Mutations in an antibody Fv designed against Cx9C motif-containing protein 4

The starting design is an antibody Fv that sits across helices and neighbouring loops of mitochondrial Cx9C motif-containing protein 4 from Saccharomycetaceae. All structures and outcomes here are computed predictions, untested by experiment.

Target sequence: MAQQTPSCKPQACAIQNCLFSNNYNESRCDQAINDLYRCCEKFYKETNSKGVTPCCPKPDLLRTKMTQRGLQEE

Starting design: VH: QVQLVQSGAEVKKPGASVKVSCKGSGYTFTDFRDHWVRQAPGQRLEWIGEIGFKKRETRYNQKFKGRVTLTVDISASTAYMELSSLRSEDTAVYYCARRNIEDQKDVIWGQGTLVTVSS VL: DVVMTQSPLSLPVTPGEPASISCRSSQSFEDGYYFNFLNWYLQKPGQSPQLLIYGVDDRASGVPDRFSGSGSGTDFTLKISRVEAEDVGVYYCMQSMVPPNTFGQGTKVEIK

Binder residues are marked HC (heavy chain) or LC (light chain) and numbered sequentially along each chain; unmarked residues belong to the target. The heavy chain covers Phe20 and hydrogen-bonds to Asn17, and both chains touch Tyr24. LC Tyr33 lies against Ile15, Glu26 and Ile33, while LC Asp57 and LC Asp58 form salt bridges with Lys9.

The first variant, LC Phe37→Arg, replaces a CDR-L1 ring that rests on Gln16. It underperforms the starting design in silico. No reliable pose emerges, but a flexible, charged side chain is plausibly a poor substitute for a flat, nonpolar one.

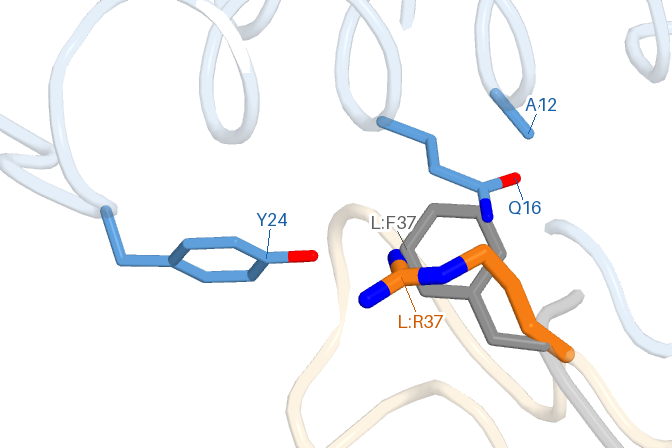
LC Phe37→Arg is shown with the old side chain in gray, the new one in orange, and target Ala12, Gln16 and Tyr24 in blue. In every panel, a dashed line is a polar contact in that particular model; the discussion ignores those that don't recur across predictions.

HC Gln104→Glu alters a CDR-H3 residue that touches Cys13. The variant is level with the starting design and is not kept. Glutamate makes the same contact, suggesting that this site tolerates a negative charge.

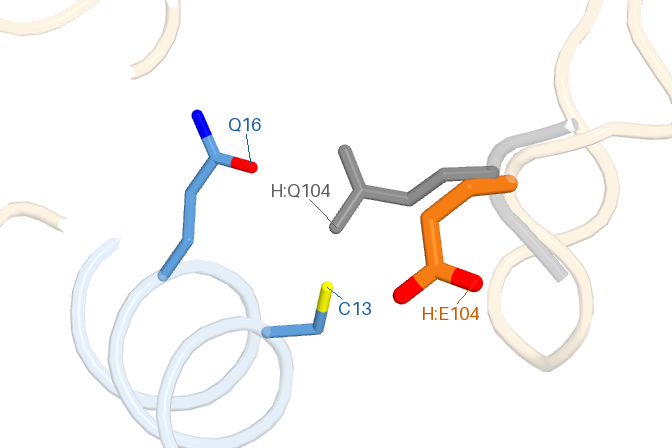
HC Gln104→Glu appears beside target Cys13 and Gln16.

The next variant combines HC Glu50→Val, HC Arg59→Thr and LC Phe35→Thr. The old heavy-chain residues contact Phe20 and Tyr24 respectively, and the phenylalanine meets Pro54 and Cys55. In silico, this combination outperforms the starting design and becomes the running best. Both heavy-chain replacements keep their partners, LC Thr35 only grazes the target loop, and LC Tyr33 gains Leu19. Compact, uncharged side chains may suit the target's aromatic rings, although no single mutation can be credited.

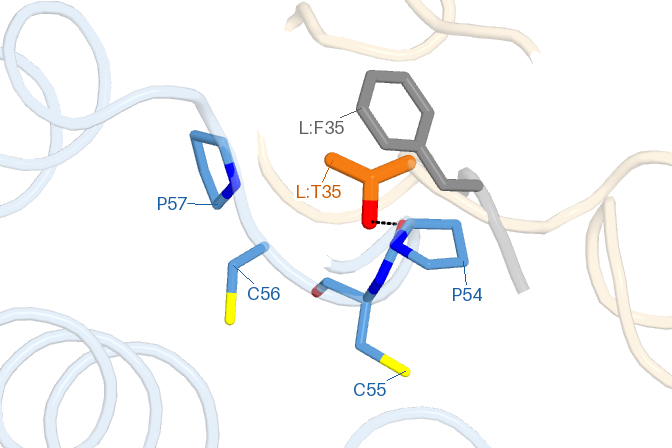
LC Phe35→Thr is drawn with the target loop from Pro54 to Pro57.

LC Tyr54→Glu changes a framework residue with no persistent target contact. It outperforms the running best in silico and is carried forward. The glutamate forms a salt bridge with Lys9 as LC Asp57 loses its own, and LC Asn36 gains a hydrogen bond to the Pro54 backbone. The new acid is probably better placed to meet the lysine.

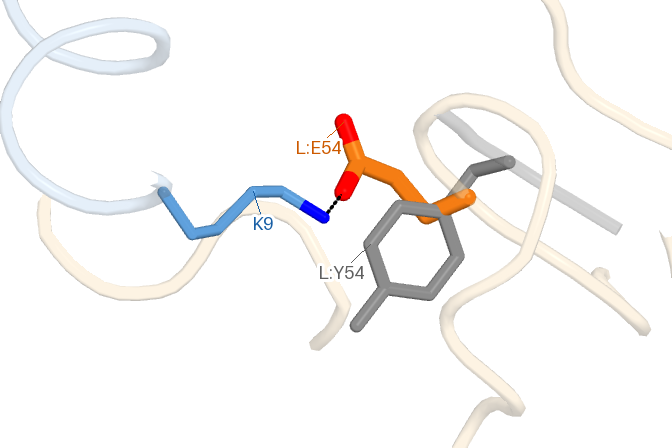
LC Tyr54→Glu is shown with target Lys9.

HC Arg33→Leu, LC Tyr33→Val and LC Phe37→Thr come together. The arginine hydrogen-bonds to Asn17 and touches Phe20, the tyrosine covers Ile15, Leu19, Glu26 and Ile33, and the phenylalanine meets Gln16. The variant underperforms in silico by a wide margin. HC Leu33 still touches Asn17 but loses the hydrogen bond and Phe20, LC Val33 no longer reaches Leu19, and LC Thr37 stays on Gln16. The smaller side chains likely cover this helix less well, though their effects cannot be separated.

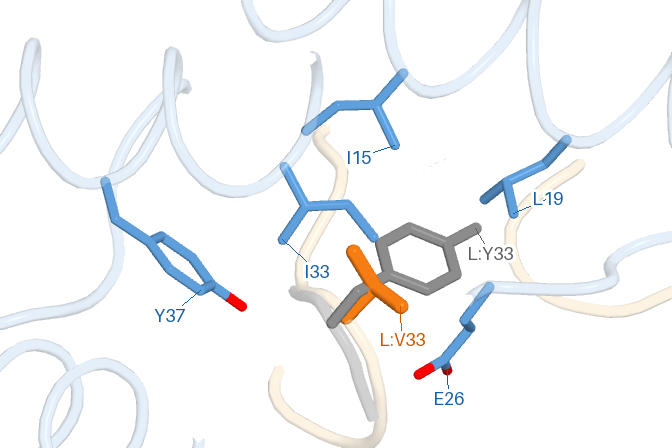
LC Tyr33→Val appears among target Ile15, Leu19, Glu26, Ile33 and Tyr37.

In CDR-L3, LC Ser96→Gln replaces a hydrogen-bond partner of Gln16. The computed result is about the same, so the running best stands. Glutamine only brushes Gln16, which suggests that the serine's bond is dispensable.

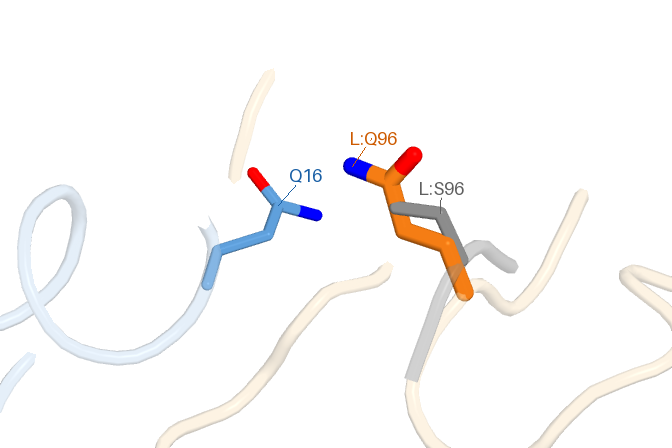
LC Ser96→Gln is drawn beside target Gln16.

LC Pro99→His exchanges a residue that lies against Tyr24. This variant underperforms the running best in silico. Histidine keeps the contact and adds a hydrogen bond to Tyr24, but LC Tyr33 loses Ile15. That lost packing, or the loss of proline's rigidity, may outweigh the new bond.

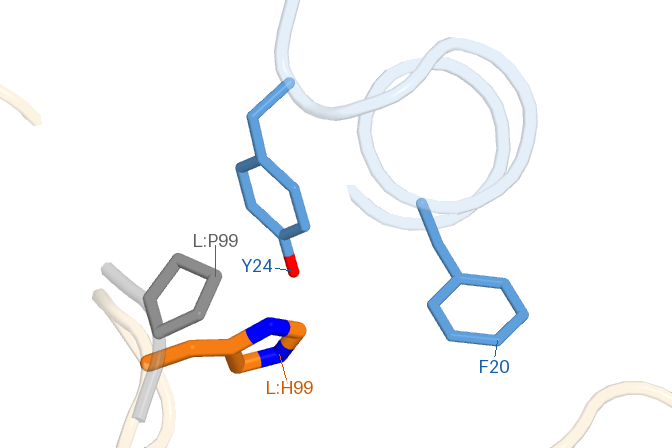
LC Pro99→His is shown with target Phe20 and Tyr24.

LC Phe37→Tyr adds a hydroxyl to the ring resting on Gln16. In silico, the variant underperforms. Tyrosine also reaches Cys13, but among other shifts the hydrogen bonds from HC Gln104 to Gln16 and from the LC Gly32 backbone to Lys65 disappear. Taken with the arginine result, this suggests a site that accepts extra length or polarity poorly.

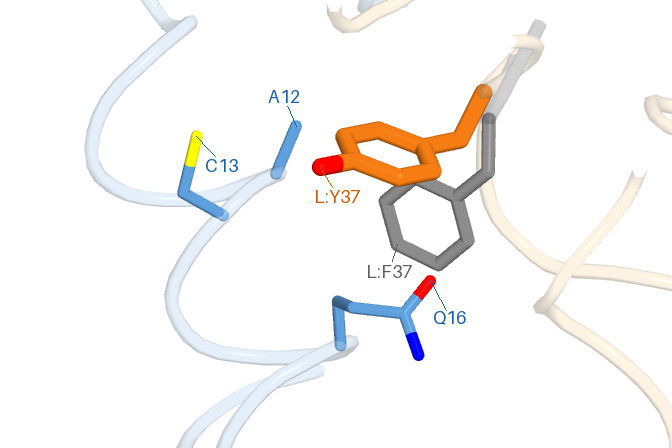
LC Phe37→Tyr appears with target Ala12, Cys13 and Gln16.

In CDR-L2, LC Val56→Trp enlarges a side chain in contact with Pro54. It greatly underperforms the running best in silico. Tryptophan touches both Pro54 and Cys55, while LC Gly32, LC Tyr33 and LC Tyr34 lose contacts with Lys65, Leu19 and Cys56 respectively. The bulky ring probably disturbs the seating of CDR-L1.

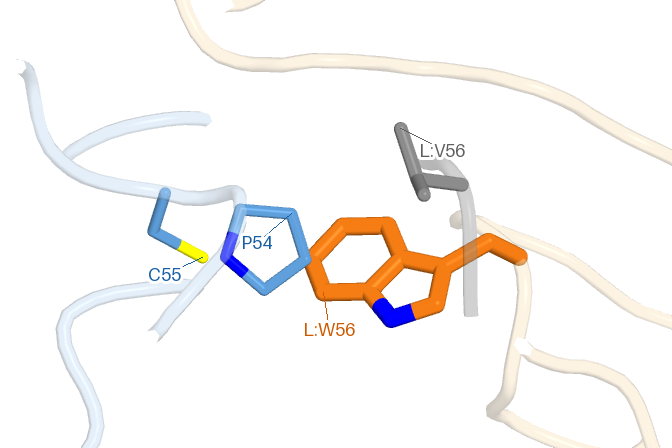
LC Val56→Trp is drawn against target Pro54 and Cys55.

HC Gln104→Pro replaces a residue that now both touches Cys13 and hydrogen-bonds to Gln16. The variant roughly matches the running best in silico and is not adopted. Proline retains Cys13 without the hydrogen bond, and LC Tyr34 loses its packing against Cys56. As with glutamate, the amide appears unnecessary.

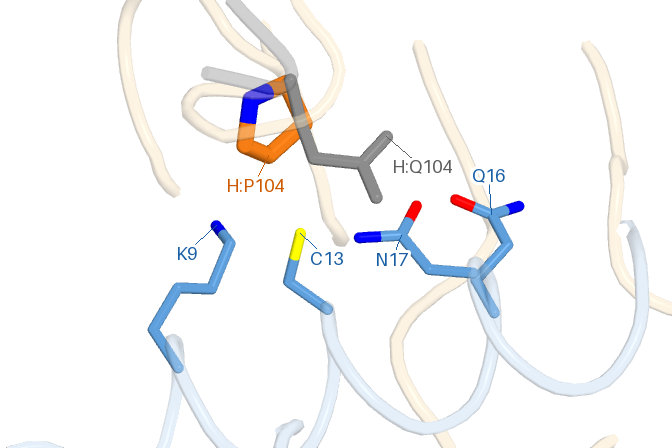
HC Gln104→Pro is shown with target Lys9, Cys13, Gln16 and Asn17.

LC Thr35→Arg, LC Asp58→Pro and LC Ser96→Lys are tested jointly. In the running best, the threonine touches Ile15, the aspartate pairs with Lys9 and the serine hydrogen-bonds to Gln16. The combination underperforms severely in silico, and its placement is too uncertain to assign contacts. Removing an acid near Lys9 while adding long, positive side chains is a plausible cause, but the individual contributions are unresolved.

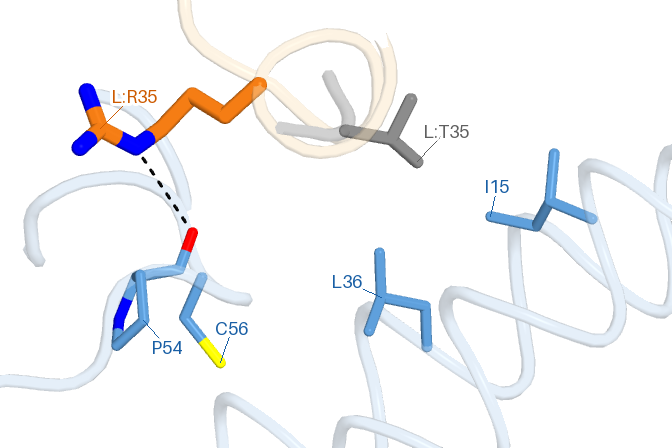
LC Thr35→Arg appears with target Ile15, Leu36, Pro54 and Cys56.

HC Phe29→Ser alters a CDR-H1 residue that makes no lasting contact with the target. The variant outperforms the running best in silico and takes its place. Serine makes no lasting contact either, so the interface does not explain the gain.

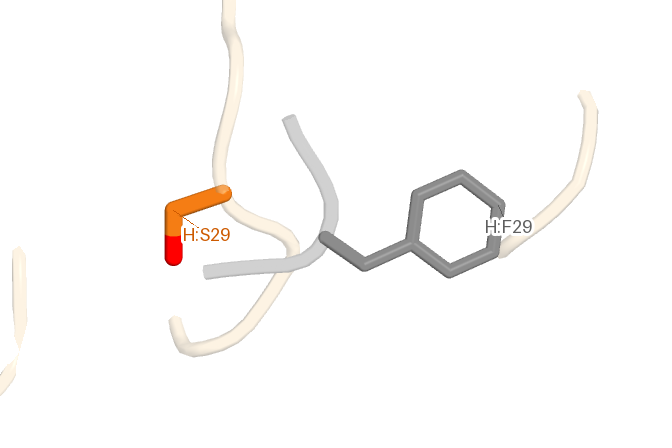
HC Phe29→Ser is shown with the earlier binder laid onto the variant's pose and no target residue near enough to draw.

In CDR-H2, HC Glu57→Tyr replaces a residue lying against Phe20. The variant underperforms markedly in silico. Tyrosine touches Phe20 and Ser21 and further contacts form nearby, but HC Arg33 loses its packing against Asn17 and LC Glu30 its backbone hydrogen bond to Lys65. A ring here may shift the binder at the expense of other sites.

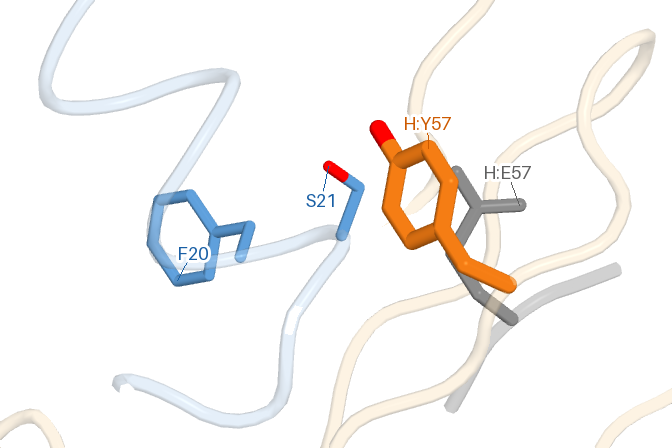
HC Glu57→Tyr is drawn beside target Phe20 and Ser21.

LC Asp58→Lys reverses the charge of a salt-bridge partner of Lys9. In silico, it underperforms the running best by a large margin. No dependable pose is obtained, but trading attraction to Lys9 for repulsion is the likely reason.

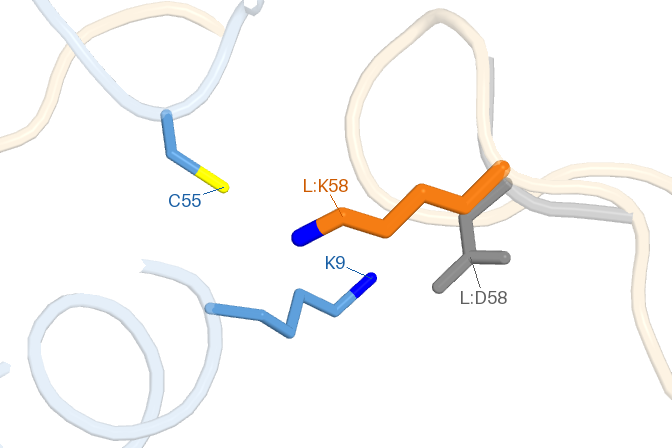
LC Asp58→Lys is shown with target Lys9 and Cys55, with the variant laid onto the earlier design's pose.

Another variant joins HC Glu57→Phe, LC Tyr34→Ile and LC Asn36→Tyr. The glutamate touches Phe20 and the asparagine Pro54, while the original tyrosine lies on Cys56 and Pro57 and hydrogen-bonds to the backbone of Pro54 and Cys56. The set strongly underperforms in silico. LC Ile34 meets Pro57 and Leu61 but lacks those hydrogen bonds, and LC Tyr36 adds a backbone bond to Pro54. HC Phe57 touches Phe20 and Ser21, and the losses at Asn17 and Lys65 seen with HC Tyr57 recur. Both that ring and the missing hydroxyl of LC Tyr34 may contribute.

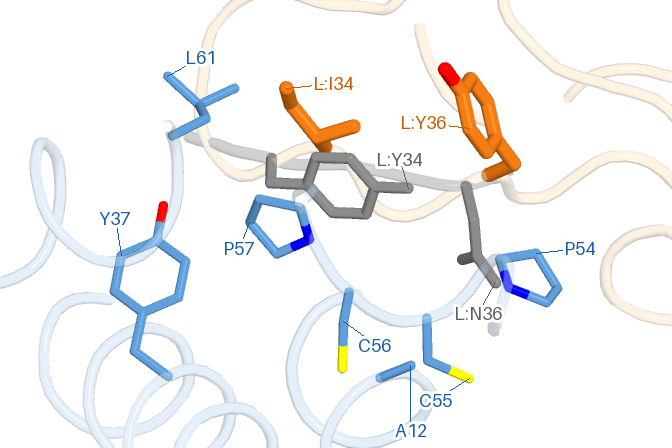
LC Tyr34→Ile and LC Asn36→Tyr appear with target residues including Pro54, Cys56, Pro57 and Leu61.

The best design overall carries HC Phe29→Ser, HC Glu50→Val, HC Arg59→Thr, LC Phe35→Thr and LC Tyr54→Glu. It far outperforms the starting design in silico, and its interface is predicted with moderate confidence.

Final design: VH: QVQLVQSGAEVKKPGASVKVSCKGSGYTSTDFRDHWVRQAPGQRLEWIGVIGFKKRETTYNQKFKGRVTLTVDISASTAYMELSSLRSEDTAVYYCARRNIEDQKDVIWGQGTLVTVSS VL: DVVMTQSPLSLPVTPGEPASISCRSSQSFEDGYYTNFLNWYLQKPGQSPQLLIEGVDDRASGVPDRFSGSGSGTDFTLKISRVEAEDVGVYYCMQSMVPPNTFGQGTKVEIK

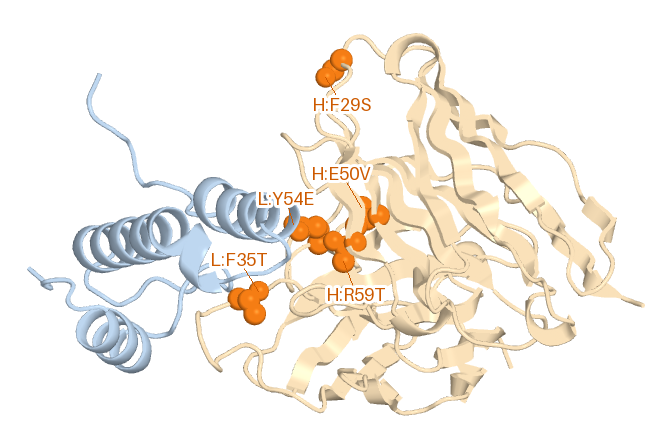
The final complex is shown with the target in pale blue, the binder in pale orange and the side chains that differ from the start as orange spheres.

Against this target, the predictions favor acidic side chains around Lys9, supplied by LC Glu54 and LC Asp58. They favor a nonpolar ring at LC Phe37 against Ile15 and Gln16, a small hydrophobic residue at LC Val56 against Pro54, and LC Pro99 against Tyr24. Evidence from combined mutations is less direct. It supports LC Tyr33 on the Ile15, Leu19 and Ile33 patch, LC Tyr34 bonding to the target loop's backbone, HC Arg33 bonding to Asn17, and the compact HC Val50, HC Thr59 and LC Thr35. HC Gln104 and LC Ser96 tolerate the single mutations tried.

The predictions disfavor positive charge facing Lys9, aromatic rings at HC position 57, a bulky residue at LC position 56 and polar replacements at LC position 37. Several larger side chains gain a local contact while others are lost elsewhere, so a mutation is best judged across the whole modelled interface.